Reading the interface of a minibinder against an HxlR-type helix-turn-helix protein

The starting design was a 67-residue, three-helix minibinder modelled against an HTH hxlR-type domain-containing protein from Candidatus Micrarchaeota. Every structure and binding verdict here came from computation rather than measurement.

Target sequence: MEKTDFSDEDLAYIKNIATVFSQKWTMKIVLKLNSDGDSGMGFNELMKNLDSISAAVLSSRLKILQKWGYLEREVRTGPPTRTSYRLSMKGRDLIKVANFVLAHRGKTRVGTEMLNNTSF

Starting binder: SKAEKLVKEVDDIQEEKGSPEAKRKLKEAKKVRKQLMKEAKKEKDKKKKFQLYLKIILIDFDIMILQ

The predicted pose of the binder on its target:
């Protein structure tokens, strides 16, 4: 069903997503976690998949994403103990937005009436 | 899947970052983002404001690719 009425909650939702995507690395982290499916990725695995990111920056970005509820941290006991990160249900909304953006960059203007009738 | 294609596309484009053309596009994208954010802050019509944030997200994707 096409949305025609926008609430303050809708505005806060899309503004928060825009804020998350404005931070360097956060979109790439979300995309890499999504490509690995529901099993998640460990910290070192993420660093290997993110060219030139420092451990301090990756840790900071993961903490912010976790604090905002976009990803979940899981600890698996065993020798050795391993930590993994995966997208939460809320984090999958970031993927839906990313897919929408990609559809508008290279394909027909799906949802053009939602964004603007002519230019987007 | 679409997600896998997105990840591959981002990785492939990142290999081209740093070119003179990419640096010019990055500078322009950051300028456009700044203007869109100013417009979104002032916009009172909720539908138009939502649309401005979507345009900002589109620009953020371009910035991610180019930097």

Helix 3 made most of the contacts. Its F50 sat against the target's F6, D10, L11 and I14, its I57 against I14, I17, A18, F21 and V97, and its F61 against M27, V101, L102 and R105. Binder K46 and D62 formed salt bridges with target D8 and R105, respectively, while helix 1 leaned on target L31. Each mutant was built on the best design so far, the template, and replaced it only if predicted to be better.

1. The first mutant, D to A at position 60, was predicted to be beneficial and became the template. This helix 3 aspartate had lain against target F21 and S22, and alanine kept only F21. Binder R33 gained a hydrogen bond to the target's S22 backbone, and binder I56 reached target A18. Removing a charge from beside an aromatic ring probably made this spot cheaper to bury.

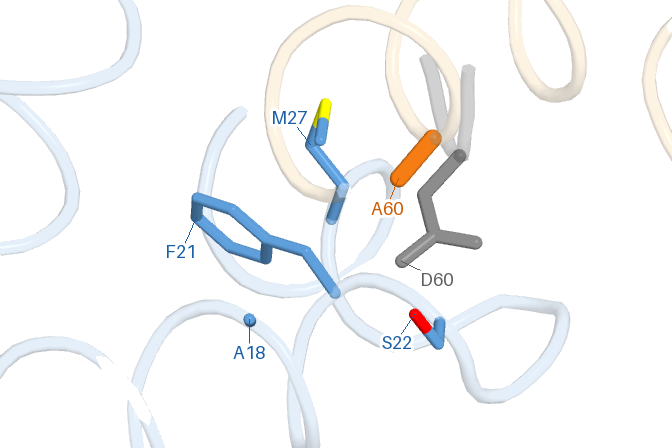
D to A at position 60 near target A18, F21 and S22, with the old side chain gray, the new one orange and target residues blue. Only one of the repeated predictions is pictured each time, with dashes for its possible hydrogen bonds; some don't hold up in repeat predictions, and the text doesn't count them.

2. With V to W at position 7, R to I at 33 and K to R at 47, the binder likely ranked below the template. In helix 1, tryptophan replaced a valine with no steady contact, reaching target M27, L31, A98 and L102 and hydrogen bonding to N99. However, I33 lost the bond to the target's S22 backbone, and the pose moved. No single substitution could be blamed.

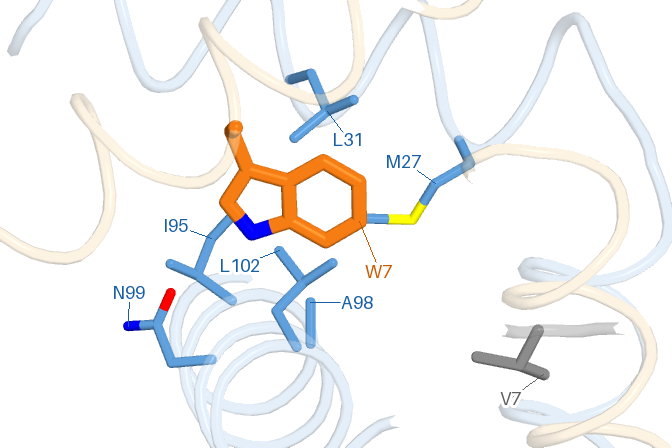
V to W at position 7 near target M27, L31, N99 and L102, with the old binder laid onto the new pose.

3. Given I to Y at position 57, predicted binding dropped sharply. Isoleucine had fitted against target I14, I17, A18 and F21. Tyrosine lost I14 and extended to M27, V97 and V101 as the binder shifted. A rigid ring with a polar tip was probably too much for this nonpolar site.

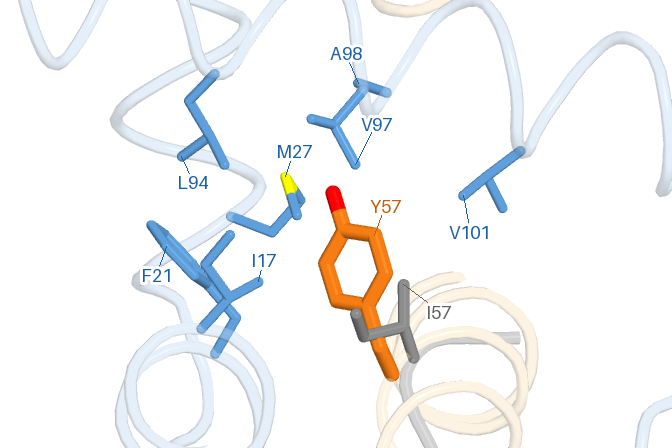
I to Y at position 57 among target I17, F21, M27, V97 and V101.

4. Combining K to R at position 49, L to K at 58 and F to K at 61 was computed to be detrimental. R49 kept target L11, but K58 gave up V101 and L115 and only grazed L102, while K61 lost A98 and V101. The pose changed too. Charges on this greasy patch were a plausible cause, though none was tested alone.

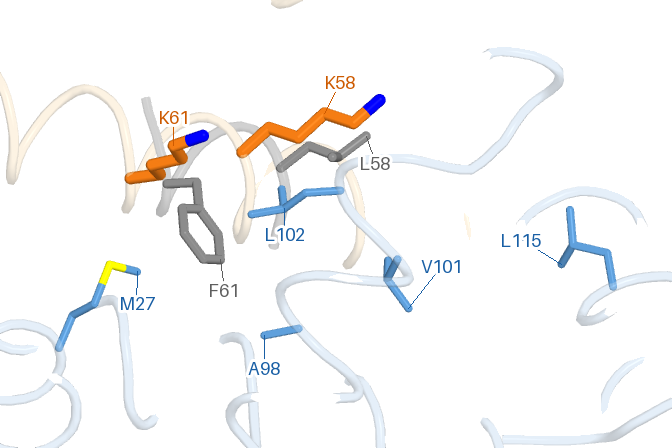
F to K at position 61 and L to K at 58 near target M27, V101, L102 and L115.

5. With E to R at position 4, K to I at 8 and L to F at 54, the binder was expected to rank alongside the template, which stayed. Positions 4 and 8 in helix 1 had no steady contacts before or after. F54 traded target I14 for F100 and F120 in a shifted pose, suggesting room for a larger side chain there.

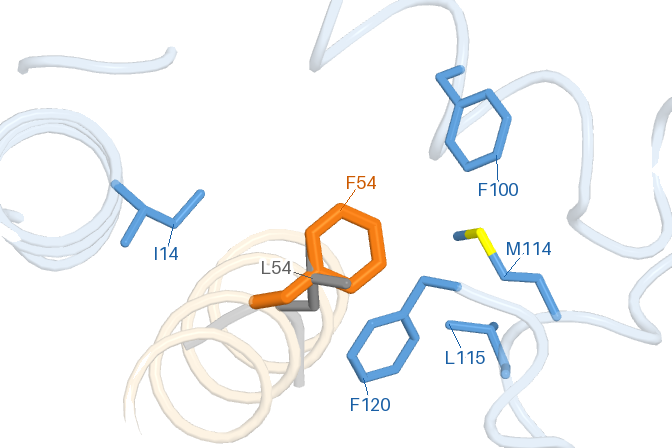
L to F at position 54 near target I14, F100 and F120.

6. Given K to L at position 49, F to L at 50 and I to F at 57, modelled binding fell steeply. L49 still touched target L11, but L50 lost D10 and L11. F57 left target I14 and F21 for M27, L94 and V97. That echoed the tyrosine result, although the other substitutions could have contributed.

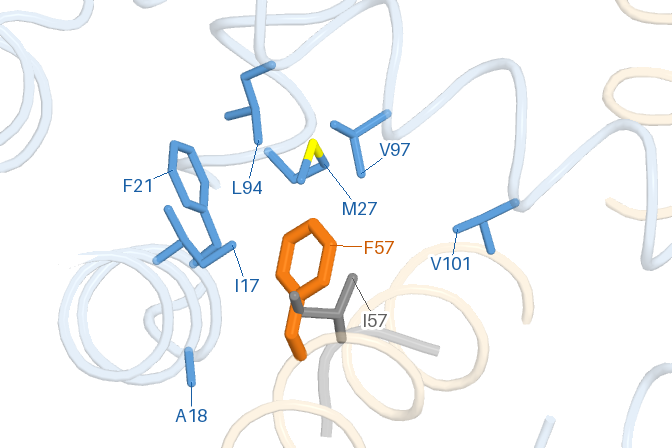
I to F at position 57 among target I17, F21, M27, L94 and V97.

7. The F to G substitution at position 50 was predicted to be highly detrimental. The ring had covered target F6, D10, L11 and I14, which glycine could at most brush. Binder K46 and K47 also lost target F6, and binder I57 lost I14. Glycine probably left a hole and may have loosened the helix.

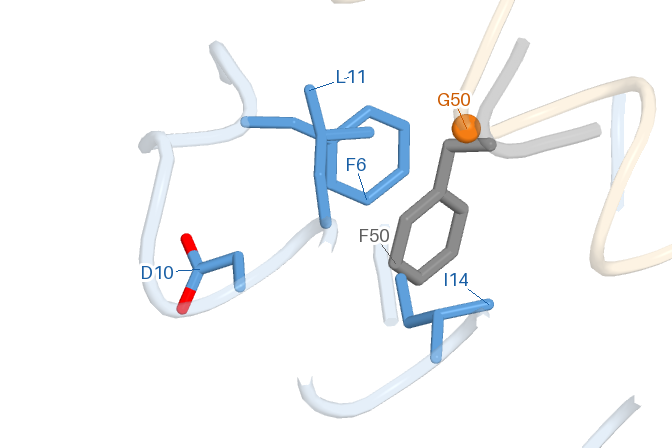
F to G at position 50 facing target F6, D10, L11 and I14.

8. With K to E at position 47, the binder likely ranked lower than the template. Both side chains, early in helix 3, rested on target F6, but the pose moved and binder F50 lost target D10. The target's N-terminal stretch was rich in acidic residues, so charge repulsion was a reasonable guess.

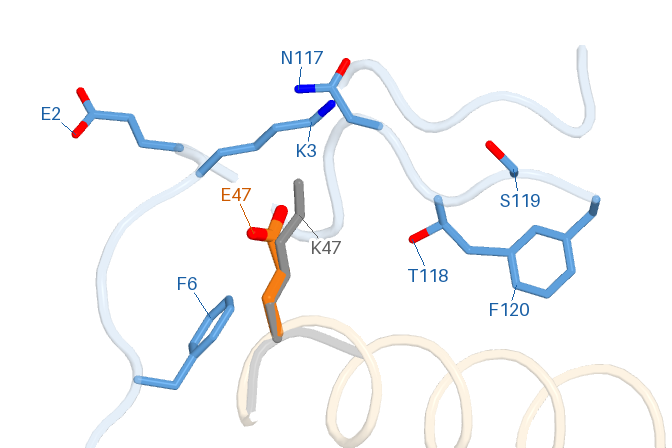
K to E at position 47 near target E2, K3 and F6.

9. Given Q to K at position 14, K to E at 30 and L to K at 54, predicted binding rose, and this mutant became the template. K54 kept target I14 and added F120, presumably through its long nonpolar stem. Binder V7, E9 and F61 gained target L31, L102 and R105, respectively. Yet position 30 still had no steady contact, the previously free position 14 now put a like charge near target K28, and binder R33 lost its hydrogen bond. The source of the gain was unclear.

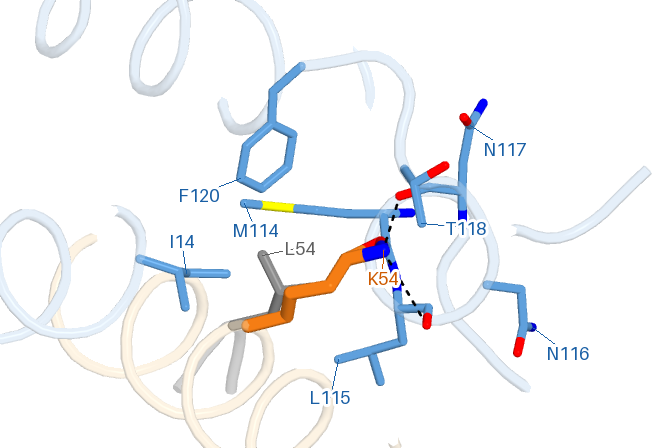
L to K at position 54 near target I14, L115 and F120.

10. The I to M substitution at position 57 was computed to be inconsequential and was not kept. Despite a shift in pose, methionine held the same target residues: I14, I17, A18 and F21. A flexible aliphatic chain apparently fitted where the rings had not.

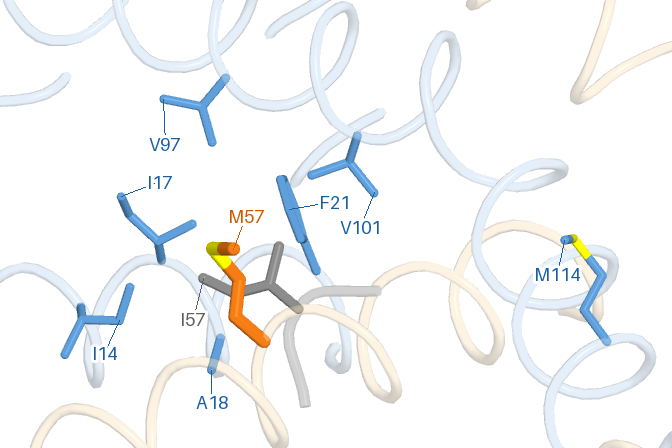
I to M at position 57 against target I14, I17, A18 and F21.

11. With R to Q at position 33, D to S at 62 and M to V at 64, the binder likely ranked far below the template. Q33 stayed on target S22, S62 lost the salt bridge to R105, and V64 exchanged K28 for F120. In the altered pose, binder D11 paired with target R105 instead, while binder L6 and V7 left target L31. These effects could not be separated.

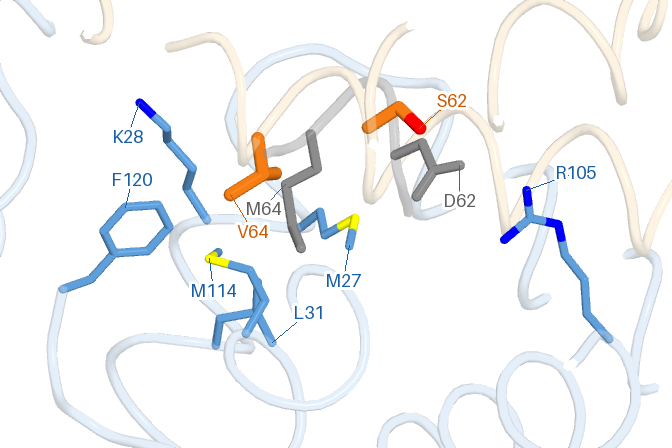
M to V at position 64 and D to S at 62 near target M27, K28, L31 and R105.

12. Given R to Q at position 33 alone, expected binding dropped. This helix 2 arginine had rested on target S22, and glutamine hydrogen bonded to it. But binder V7, E9 and F61 lost the contacts gained in mutant 9, so arginine may have helped seat the whole binder. The milder fall suggested that position 62 or 64 had also mattered in mutant 11.

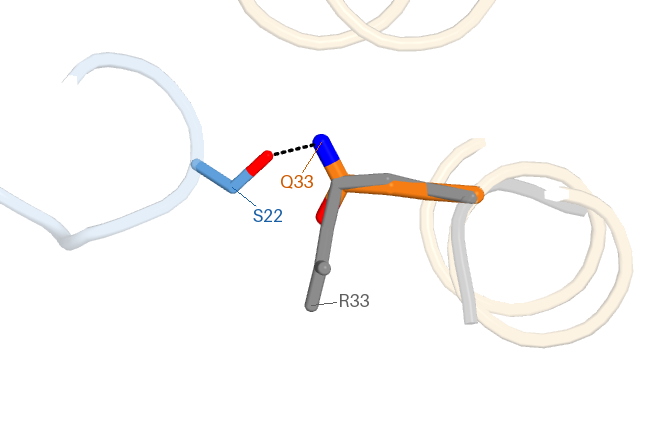
R to Q at position 33 beside target S22.

13. Combining L to F at position 6, K to R at 46 and Q to L at 67 was predicted to be strongly detrimental. F6 of the binder kept target L102 but lost L31, A98 and N99 as the pose moved. R46 retained lysine's contacts and added a hydrogen bond to the target's F6 backbone, while terminal L67 stayed on target K24. Poor fit at position 6 was possible, but the contacts did not explain so large a fall.

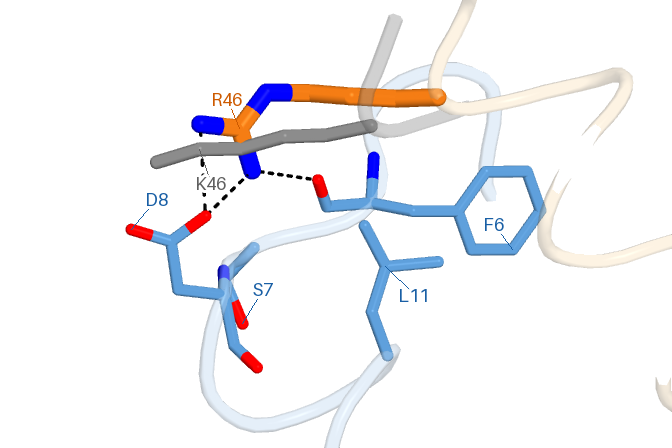
K to R at position 46 near target F6, D8 and L11.

14. With K to E at position 49, L to F at 58 and F to R at 61, the binder was expected to rank far below the template. E49 kept target L11, and F58 traded M114 for L102 and R105 in a shifted pose. R61 retained only target L102, losing F21, A98, V101 and R105. As in mutant 4, a charge in place of this ring was a suspect, without being isolated.

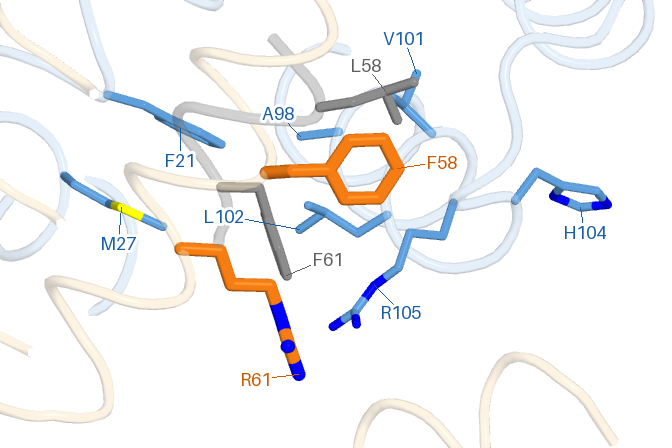
F to R at position 61 and L to F at 58 near target F21, V101, L102 and R105.

15. Given I to V at position 56, predicted binding stayed level, and the template stood. Both helix 3 side chains touched target A18, which binder M37 now reached too. The extra carbon seemed dispensable.

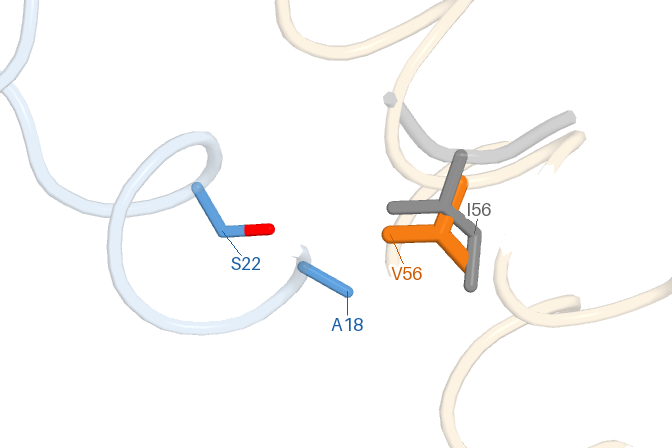
I to V at position 56 near target A18 and S22.

16. The K to I substitution at position 54 was modelled as inconsequential and was set aside. Isoleucine kept target I14 and F120, suggesting that lysine's charge was unnecessary. The pose shifted, and binder L6 lost target L31 and L102 while V7 lost L31, at no evident cost.

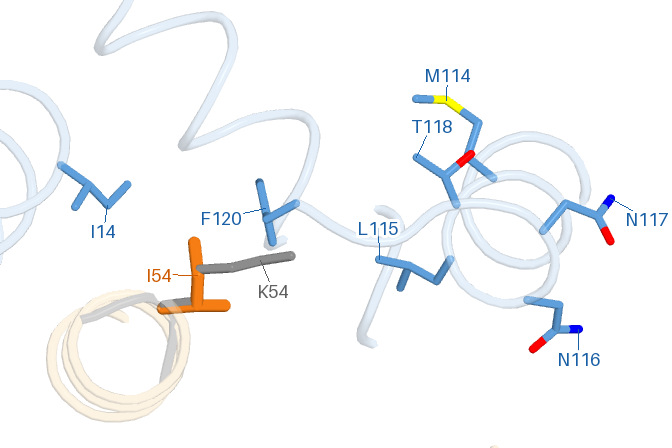
K to I at position 54 near target I14 and F120.

17. With V to Q at position 7, E to L at 9 and I to F at 13, the binder likely ranked alongside the template, which was retained. Q7 weakened the contact with target L31, L9 kept L102, and F13 made a new contact with T108. This part of helix 1 seemed tolerant, unless the effects cancelled.

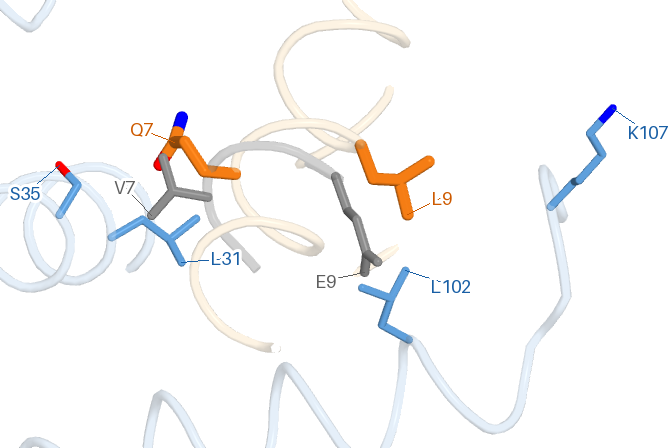
V to Q at position 7 and E to L at 9 near target L31, S35 and L102.

18. Given L to M at position 6, F to I at 50 and L to M at 58, computed binding held steady, so the template remained. M6 kept only target L102, and M58 kept V101 while swapping M114 for L115. I50 lost target D10 but still covered F6, L11 and I14, so an aromatic ring was apparently not essential there.

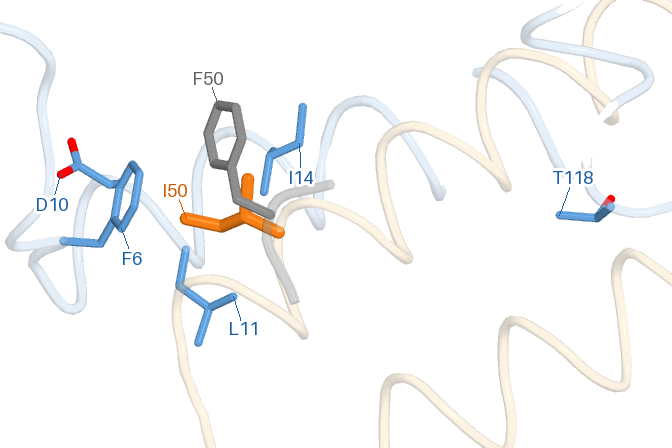
F to I at position 50 against target F6, L11 and I14.

The best design was mutant 9, carrying D to A at position 60, Q to K at 14, K to E at 30 and L to K at 54. It was predicted to bind far better than the start, with a confidently modelled interface.

Final binder: SKAEKLVKEVDDIKEEKGSPEAKRKLKEAEKVRKQLMKEAKKEKDKKKKFQLYKKIILIAFDIMILQ

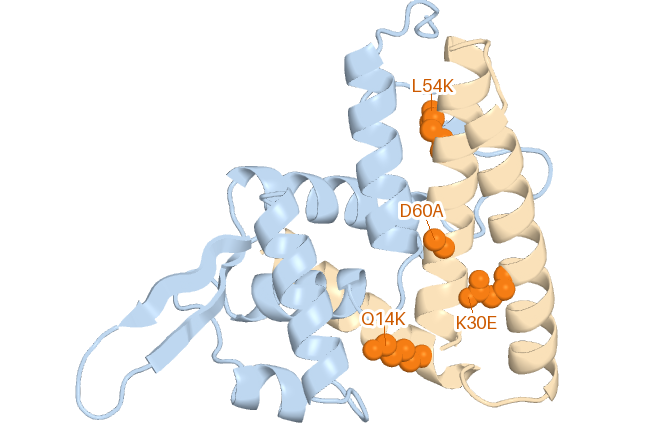
The final complex, with the target pale blue, the binder pale orange and side chains that differ from the start as orange spheres.

Overall, the predictions favored a nonpolar face on helix 3. Position 50 needed a substantial hydrophobic side chain, F or I, covering target F6, L11 and I14. Position 57 suited I or M against target I14, I17, A18 and F21, and position 60 did better with A than D beside target F21. Less directly, the combined mutants supported keeping F61 and L or M at 58 over the target's V101 and L102 patch.

Around that core, the models favored R33 by target S22 and K47, which formed a salt bridge with target E2 in the final complex. The binder's K46 and D62 salt bridges, to target D8 and R105, looked worth keeping but were never tested alone. Positions 54 and 56 and much of helix 1 tolerated change. The predictions argued against glycine at 50, aromatic rings at 57, an acid at 47 or 60, glutamine at 33 and, more tentatively, positive charges at 58 and 61.